Mutating a minibinder against a nucleoside 2-deoxyribosyltransferase

The target, a nucleoside 2-deoxyribosyltransferase (possibly a single domain of it) from an unclassified member of candidate division Zixibacteria: MKIFLGGIIQGSNVGSEICNQNYREQIKNILRKKYPDVEIFDPFEDHRHSVNYDDAQARRTFSMHLDELKSSDLMIAYLPQASLGTAIEMWEACRNGVPIVSISPLTTNWIVRFLTDKNFETIDSFEIFVIKNDLRKLFNRDQGHYRKIGEKV

The starting design, a 65-residue minibinder: SSEKFEKLLKQFRKELEQLIDLVDEEDREIFAGLVASQYQEAYGVKTEEEKKRMQEVAKEVVESQ

This is the structural model for those sequences.
Amino acid sequence: MKIFLGGIIQGSNVGSEICNQNYREQIKNILRKKYPDVEIFDPFEDHRHSVNYDDAQARRTFSMHLDELKSSDLMIAYLPQASLGTAIEMWEACRNGVPIVSISPLTTNWIVRFLTDKNFETIDSFEIFVIKNDLRKLFNRDQGHYRKIGEKV
Amino acid sequence: SSEKFEKLLKQFRKELEQLIDLVDEEDREIFAGLVASQYQEAYGVKTEEEKKRMQEVAKEVVESQ
């Protein structure tokens, strides 16, 4: 199983900058505990200095991340706030039949409501679900023909 | 408030201009409208006039591509 770990790379200069990697590591630890053989693509680990890239480098990097997403079995999207980059990733996942699980407090947001297969308001609620359930049951991967149809809206 | 909205609008336009061509041309109008709505919600845009202006910016960016 290959999982794309999407989410905002937060460049906050407050103490949350120390915690930005913490949420990614927390999610990865939850997944690896349940699925020891899981392959996780984390765009932050791949290009952790991307905030320093010029526009051309940033666009090439983002396009490469979209290619990795299209070949993934599942996207996990961490959305504490609005992000155009994450929204593009979620749109492309939907268009390419990649199931989306989001972790976001933005429960009324159209991107979360319309593009995700399941949303968890917190990482803790996501962890409880993963302990008790199998994520693969959300997208029926074995049949290979199911995808959530994102209509025009 | 008005100054904050104009700053948000300028930032939204810039970000959309930088990335919208990564979205398939046939999807750009719908996608840009959805993201405009996401920004409105996340940044607390409340007046219908401001919401309309943000949707107009999204349309302008897509049409300029």

The site on the target combined a largely hydrophobic helical surface (Phe62, Leu84, Ala87, Ile88, Trp91, Trp110 and Ile111) with the charged Arg59 and Arg95 and with loops around Ala82 and Asn109. The binder met it with its first two helices. All structures and outcomes here came from a model's predictions, and none from experiment. Each mutant was made from, and compared with, the best design so far, called the incumbent.

The first mutant changed Glu26 to Tyr in the binder's second helix, where the glutamate only grazed the target's Arg95. It was a poorer predicted binder and could not be placed reliably on the target, so the starting design stayed. Such a marginal contact does little to explain the result.

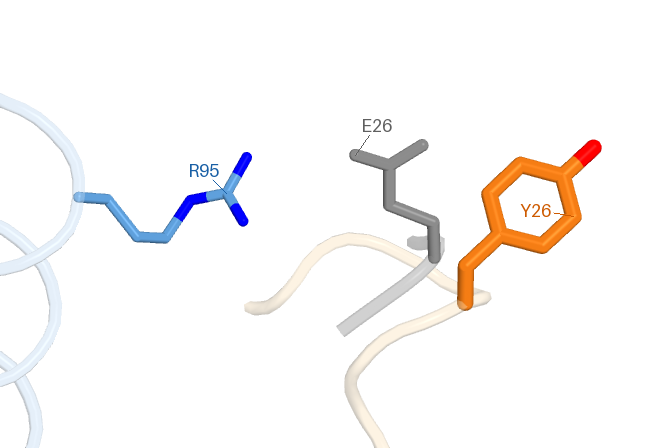
Glu26 to Tyr near the target's Arg95, with the old side chain gray, the new one orange and target residues blue, as in all the close-ups. Each close-up shows one of several predicted models, with close polar atoms joined by dashes; some don't hold up in repeat predictions, and the text doesn't count them.

Further along that helix, Tyr39 to Arg replaced a ring that lay against the target's Ala82. The modelled interface deteriorated, and the mutation was dropped. The binder's position became uncertain, perhaps because a flexible, charged chain covers a small nonpolar residue less well than an aromatic ring does.

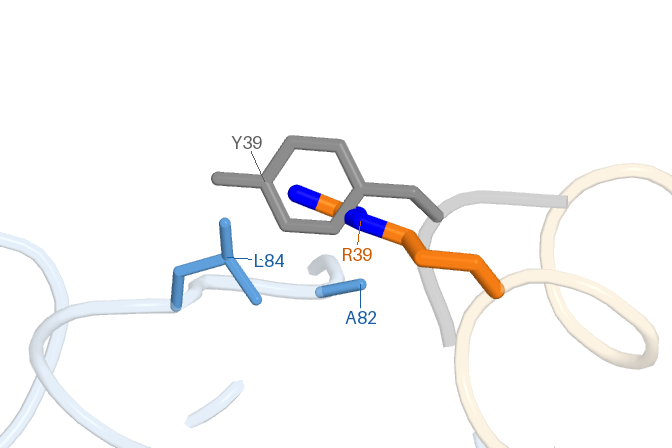
Tyr39 to Arg, with the target's Ala82 and Leu84.

In the first helix, Asp21 to Ala altered a residue that formed a salt bridge with the target's Arg59. This was computed to be unfavorable and was not kept. No dependable complex emerged, but alanine cannot pair with arginine, so the missing charge is a likely cause.

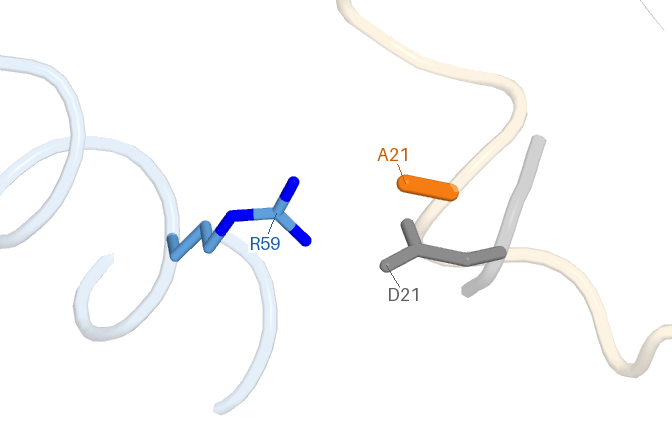
Asp21 to Ala beside the target's Arg59.

One mutant combined Ile30 to Phe with Phe31 to Gln in the second helix. Ile30 just brushed the target's Trp91, whereas Phe31 nestled among Leu84, Ala87, Ile88 and Trp91. The pair was predicted to be deleterious and was discarded. The model found no convincing arrangement. Putting a polar amide into that greasy patch may have been costly, although the two effects cannot be separated.

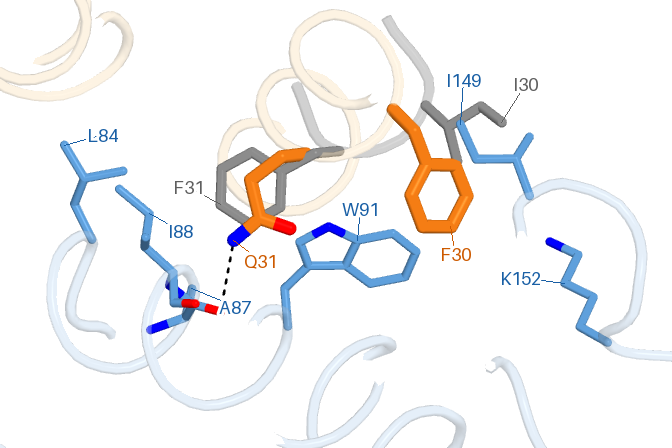
Ile30 to Phe and Phe31 to Gln, with target residues including Leu84, Ala87, Ile88 and Trp91.

Glu15 to His, in the first helix, came together with Ala42 to Val, in the second. Glu15 made glancing contact with the target's Leu84, and Ala42 rested on its Ala82. The mutant was predicted to bind more weakly, leaving the incumbent unchanged. Its placement was doubtful. Branched valine might crowd the target's loop, but the histidine could also be responsible.

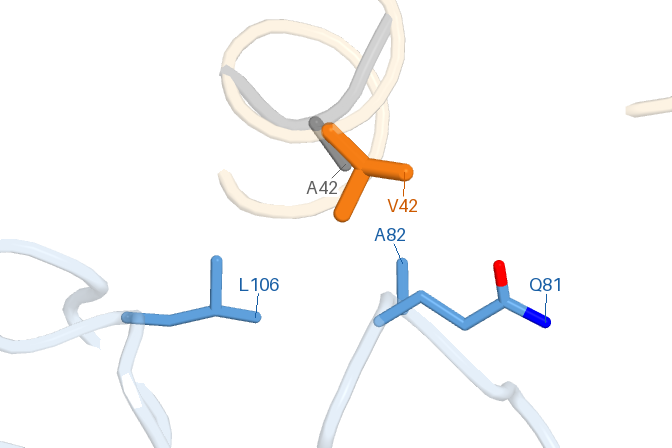
Ala42 to Val, laid onto the earlier design's pose, with the target's Gln81, Ala82 and Leu106.

Val23 to Ile was then paired with Tyr39 to Trp. Val23, in the loop between the binder's first two helices, scarcely reached the target's Ile88 and Trp91, while Tyr39 covered its Ala82. The modelled interface improved greatly, and this mutant became the incumbent. Ile23 now pressed against Ile88 and Trp91, and Trp39 touched the target's Ser12 as well as Ala82. The binder's Ser37, Gln38 and Glu41 also gained hydrogen bonds to the target backbone at Trp110, Ser83 and Thr107, respectively. The larger side chains plausibly filled gaps and seated the second helix better, though neither can be credited alone.

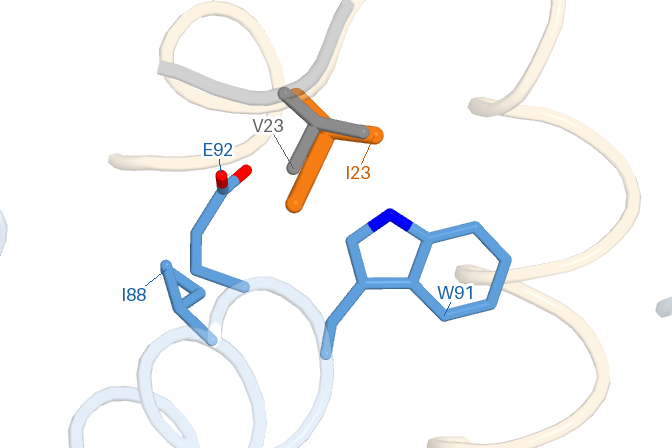
Val23 to Ile, with the target's Ile88, Trp91 and Glu92.

The next mutant carried Leu22 to Met in the first helix and Glu41 to Arg in the second. Leu22 contacted the target's Phe62 and Ile88. Glu41 lay along the target's loop from Leu106 to Asn109, hydrogen bonding to the backbone of Thr107, Thr108 and Asn109 and to the side chains of the latter two. This was a far poorer predicted binder, with no trustworthy placement, and it was set aside. Arginine cannot accept hydrogen bonds as a carboxylate does, which makes it a suspect, but the methionine may have contributed.

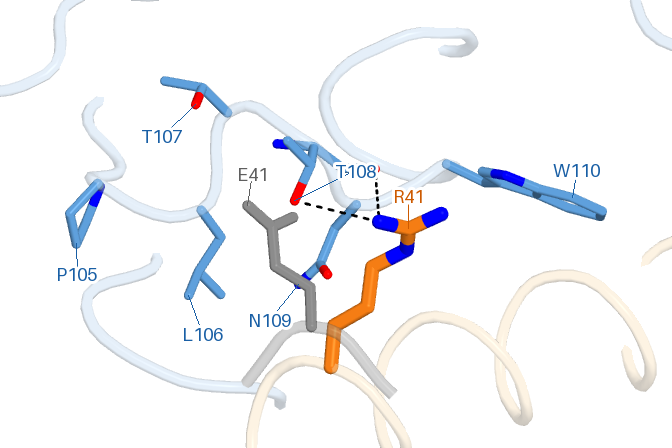
Glu41 to Arg, with the target's residues Pro105 through Trp110.

Leu34 to Ser changed a second-helix residue surrounded by the target's Trp91, Trp110, Ile111, Leu115 and Val153. It was computed to be strongly unfavorable and was rejected. The complex could no longer be modelled with confidence. A small polar serine would presumably leave this nonpolar hollow unfilled.

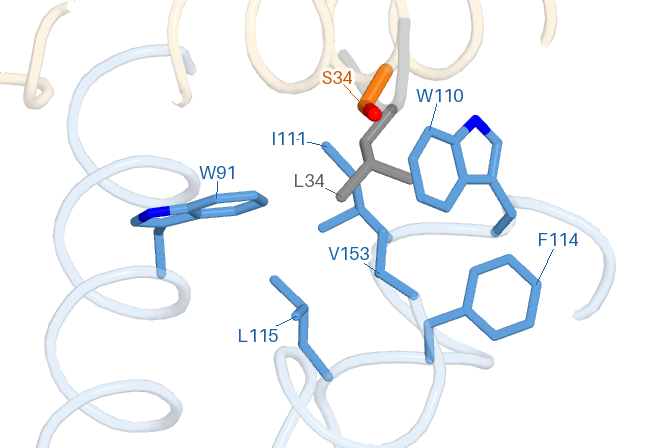
Leu34 to Ser, with target residues including Trp91, Trp110, Ile111 and Leu115.

Early in the first helix, Leu8 to Ser replaced a side chain that only skimmed the target's Val14. The modelled interface deteriorated sharply, so Leu8 stayed. Ser8 had no consistent partner, and the recently gained hydrogen bonds from the binder's Ser37, Gln38 and Glu41 to the target backbone disappeared. The local contact cannot account for so much. Leu8 may instead help hold the binder's own helices in place.

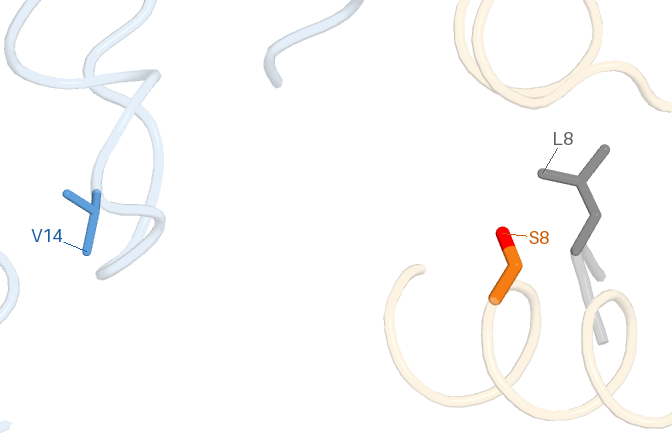
Leu8 to Ser near the target's Val14.

Ala42 to Ser added a hydroxyl to the second-helix residue resting on the target's Ala82. The mutant was predicted to bind more tightly and took over as the incumbent. Ser42 touched the target's Gln81, Ala82 and Leu106 and hydrogen bonded to the Ala82 backbone. The binder's Tyr43 gained hydrogen bonds to that same backbone and to Asn13, and its Gln38 gained one to Asn109. In exchange, the binder's Leu34 lost touch with Trp91 and Val153, and its Ser37 lost the bond to Trp110. Serine probably suited the spot because it can engage exposed backbone while adding little bulk.

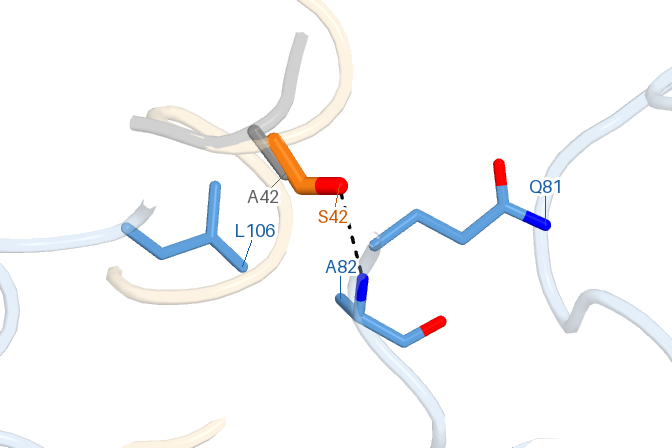
Ala42 to Ser, with the target's Gln81, Ala82 and Leu106.

Phe31 to Leu substituted an aliphatic side chain for the ring among the target's Leu84, Ala87, Ile88 and Trp91. It was predicted to be highly deleterious and was not adopted. Leu31 still met Ile88 and Trp91 but no longer Leu84 or Ala87. The binder's Ile23 and Asp27 gained contacts with Glu92 and Trp91, respectively, while its Glu41 lost backbone hydrogen bonds to Thr107 and Thr108. Hydrophobicity alone was apparently insufficient, and the patch seemed to need the breadth of the ring.

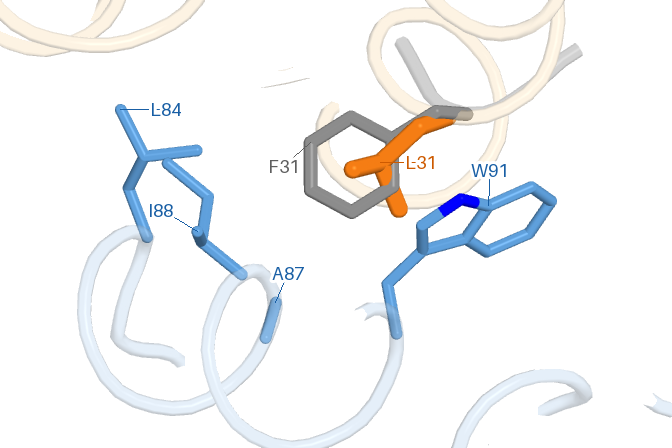
Phe31 to Leu, with the target's Leu84, Ala87, Ile88 and Trp91.

Glu41 to His exchanged the carboxylate that was hydrogen bonded along the target's Thr107, Thr108 and Asn109. The mutant was predicted to bind much more weakly, and Glu41 was retained. His41 engaged only Thr108, with no bonds to the backbone. The binder's Ser42 also lost contact with Leu106, and its Tyr43 with Asn13. Gains elsewhere, including a salt bridge from the binder's Glu26 to Arg95, did not compensate. A carboxylate can accept hydrogen bonds from several directions at once, which probably explains why histidine was a poor stand-in.

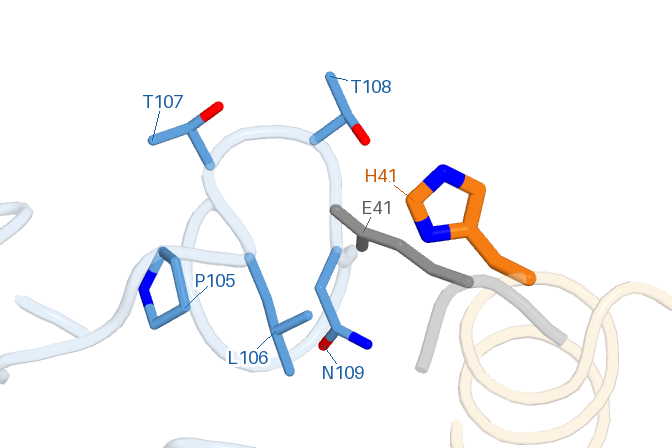
Glu41 to His, with the target's loop from Pro105 to Asn109.

Leu19 to Val shortened a first-helix side chain lying on the target's Leu84 and Ile88. The result was a much poorer predicted binder, which was abandoned. Its position on the target was unresolved. Valine may have fallen short of those partners, and it is also less suited to a helix than leucine.

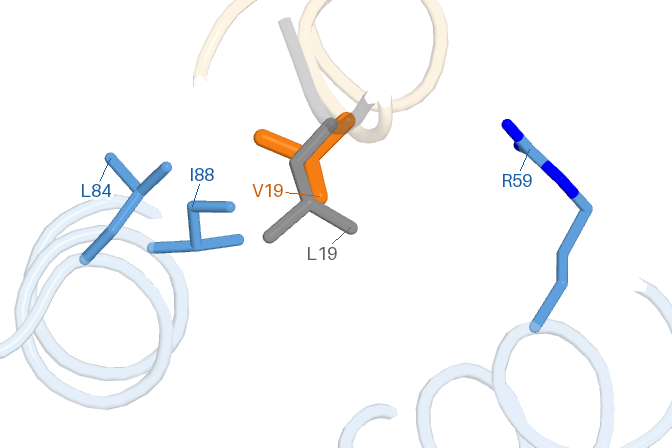
Leu19 to Val, with the target's Arg59, Leu84 and Ile88.

A turn further on, Leu22 to Phe enlarged a residue that by now touched the target's Arg59 and Phe62. The modelled interface improved, making this the new incumbent. Phe22 kept those partners and extended to Ser63, Leu66 and Ile88, although the binder's Tyr43 lost its hydrogen bond to Asn13. The broad, rigid ring likely bridged the neighboring target helices more fully than leucine had.

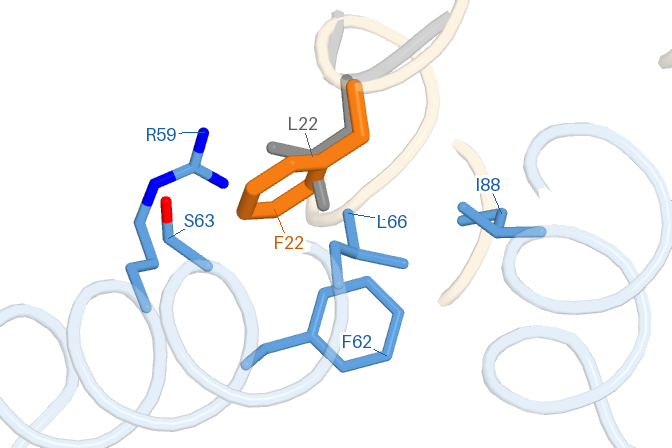
Leu22 to Phe, with the target's Arg59, Phe62, Ser63, Leu66 and Ile88.

Ile23 to Gly was combined with Glu41 to His. Ile23 sat against the target's Ile88 and Trp91, and Glu41 held the loop from Thr107 to Asn109. The combination was computed to be very unfavorable and went no further. No reliable complex was obtained. The histidine had already been costly by itself, so the share due to glycine, which removes the side chain and loosens the binder's loop, is unknown.

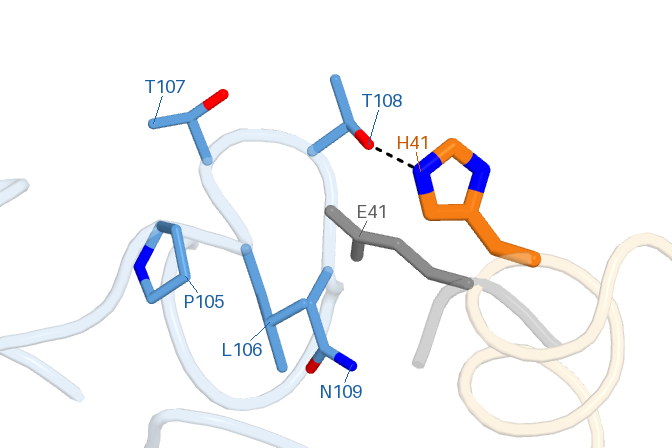
Glu41 to His, with the target's residues Pro105 through Asn109.

Leu16 to Ile swapped one isomer for another at a first-helix position touching the target's Leu84. It was predicted to be neutral, and the incumbent stood. Ile16 made the same contact, suggesting that either nonpolar shape would serve.

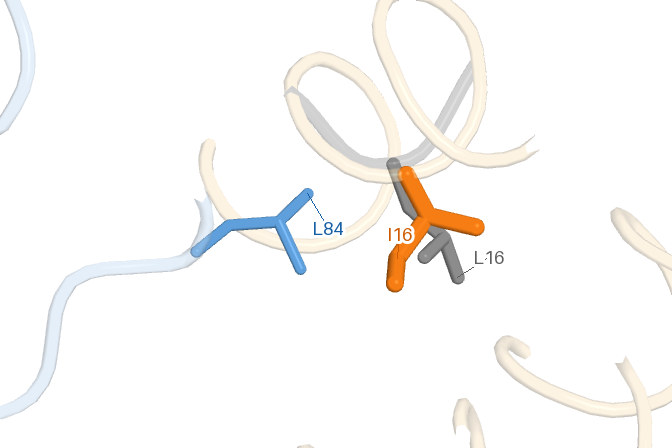
Leu16 to Ile beside the target's Leu84.

Glu15 to Leu accompanied Phe31 to Tyr. Glu15 now leaned on the target's Leu84, and Phe31 occupied its patch of Leu84, Ala87, Ile88 and Trp91. The modelled interface deteriorated markedly, and neither mutation was kept. Leu15 still touched Leu84. Tyr31 kept its other partners but traded packing against Leu84 for a hydrogen bond to that residue's backbone, while the binder's Ile30, Leu34 and Val35 gained nonpolar contacts. The hydroxyl may have shifted the ring in a snug site, though an effect of Leu15 cannot be excluded.

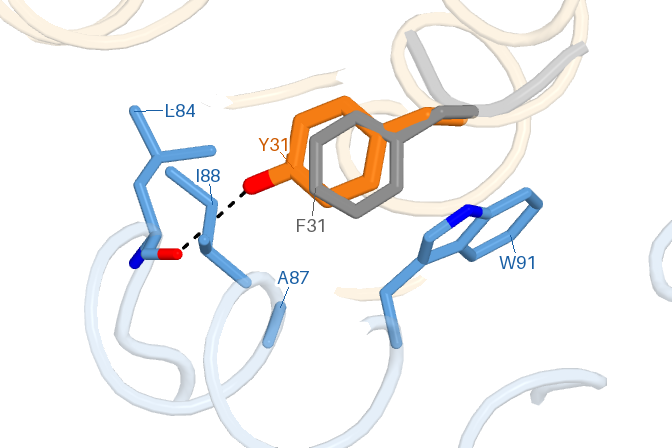
Phe31 to Tyr, with the target's Leu84, Ala87, Ile88 and Trp91.

Glu26 to Asp shortened the acid at the fringe of the target's Arg95. Predicted binding was essentially unchanged, so Glu26 remained. Asp26 had no lasting contact with the target. Since tyrosine had fared worse here, retaining an acid may have mattered more than touching Arg95 directly.

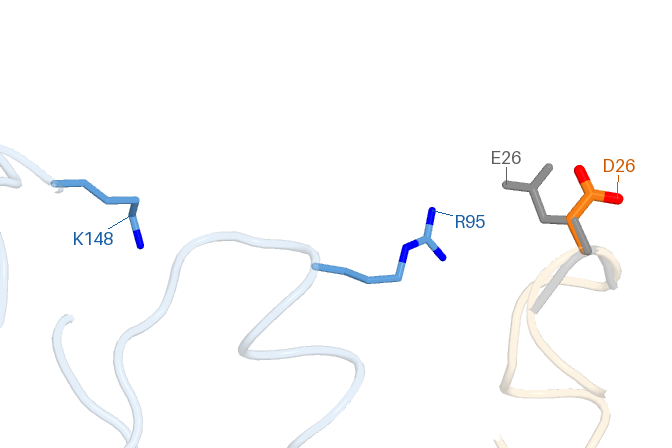
Glu26 to Asp, with the target's Arg95 and Lys148.

The best design overall carried Leu22 to Phe, Val23 to Ile, Tyr39 to Trp and Ala42 to Ser. It was a far better predicted binder than the starting design, and its interface was modelled with confidence.

Its sequence: SSEKFEKLLKQFRKELEQLIDFIDEEDREIFAGLVASQWQESYGVKTEEEKKRMQEVAKEVVESQ

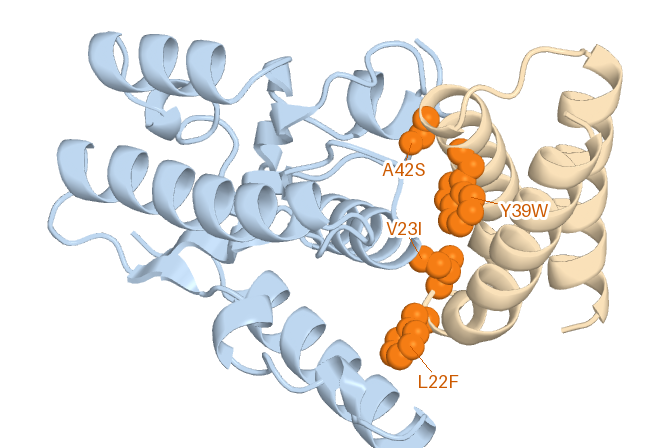
The whole final complex, with the target pale blue, the binder pale orange and the side chains that differ from the start as orange spheres.

For this target, the predictions favor a well-filled hydrophobic center with polar anchors around it. On the binder, that means phenylalanine at positions 22 and 31 and leucine at 19 and 34, covering the target's surface from Phe62 through Leu84, Ile88 and Trp91 to Trp110 and Ile111. Isoleucine at 23 and tryptophan at 39 were favored as a pair, while position 16 accepted leucine or isoleucine.

Among the binder's polar residues, the predictions favor Glu41 against the target's loop from Thr107 to Asn109, the small hydroxyl of Ser42 at the Ala82 backbone, and Asp21 opposite Arg59. The binder's Asp24 and Asp27 also paired with Arg95 in the final model, but neither was mutated. The predictions argue against smaller or polar replacements at 19, 31 and 34, against arginine at 39 and tyrosine at 26, and against giving up the carboxylate at 21 or 41. They also favor keeping the binder's Leu8, despite how little of the target it touched.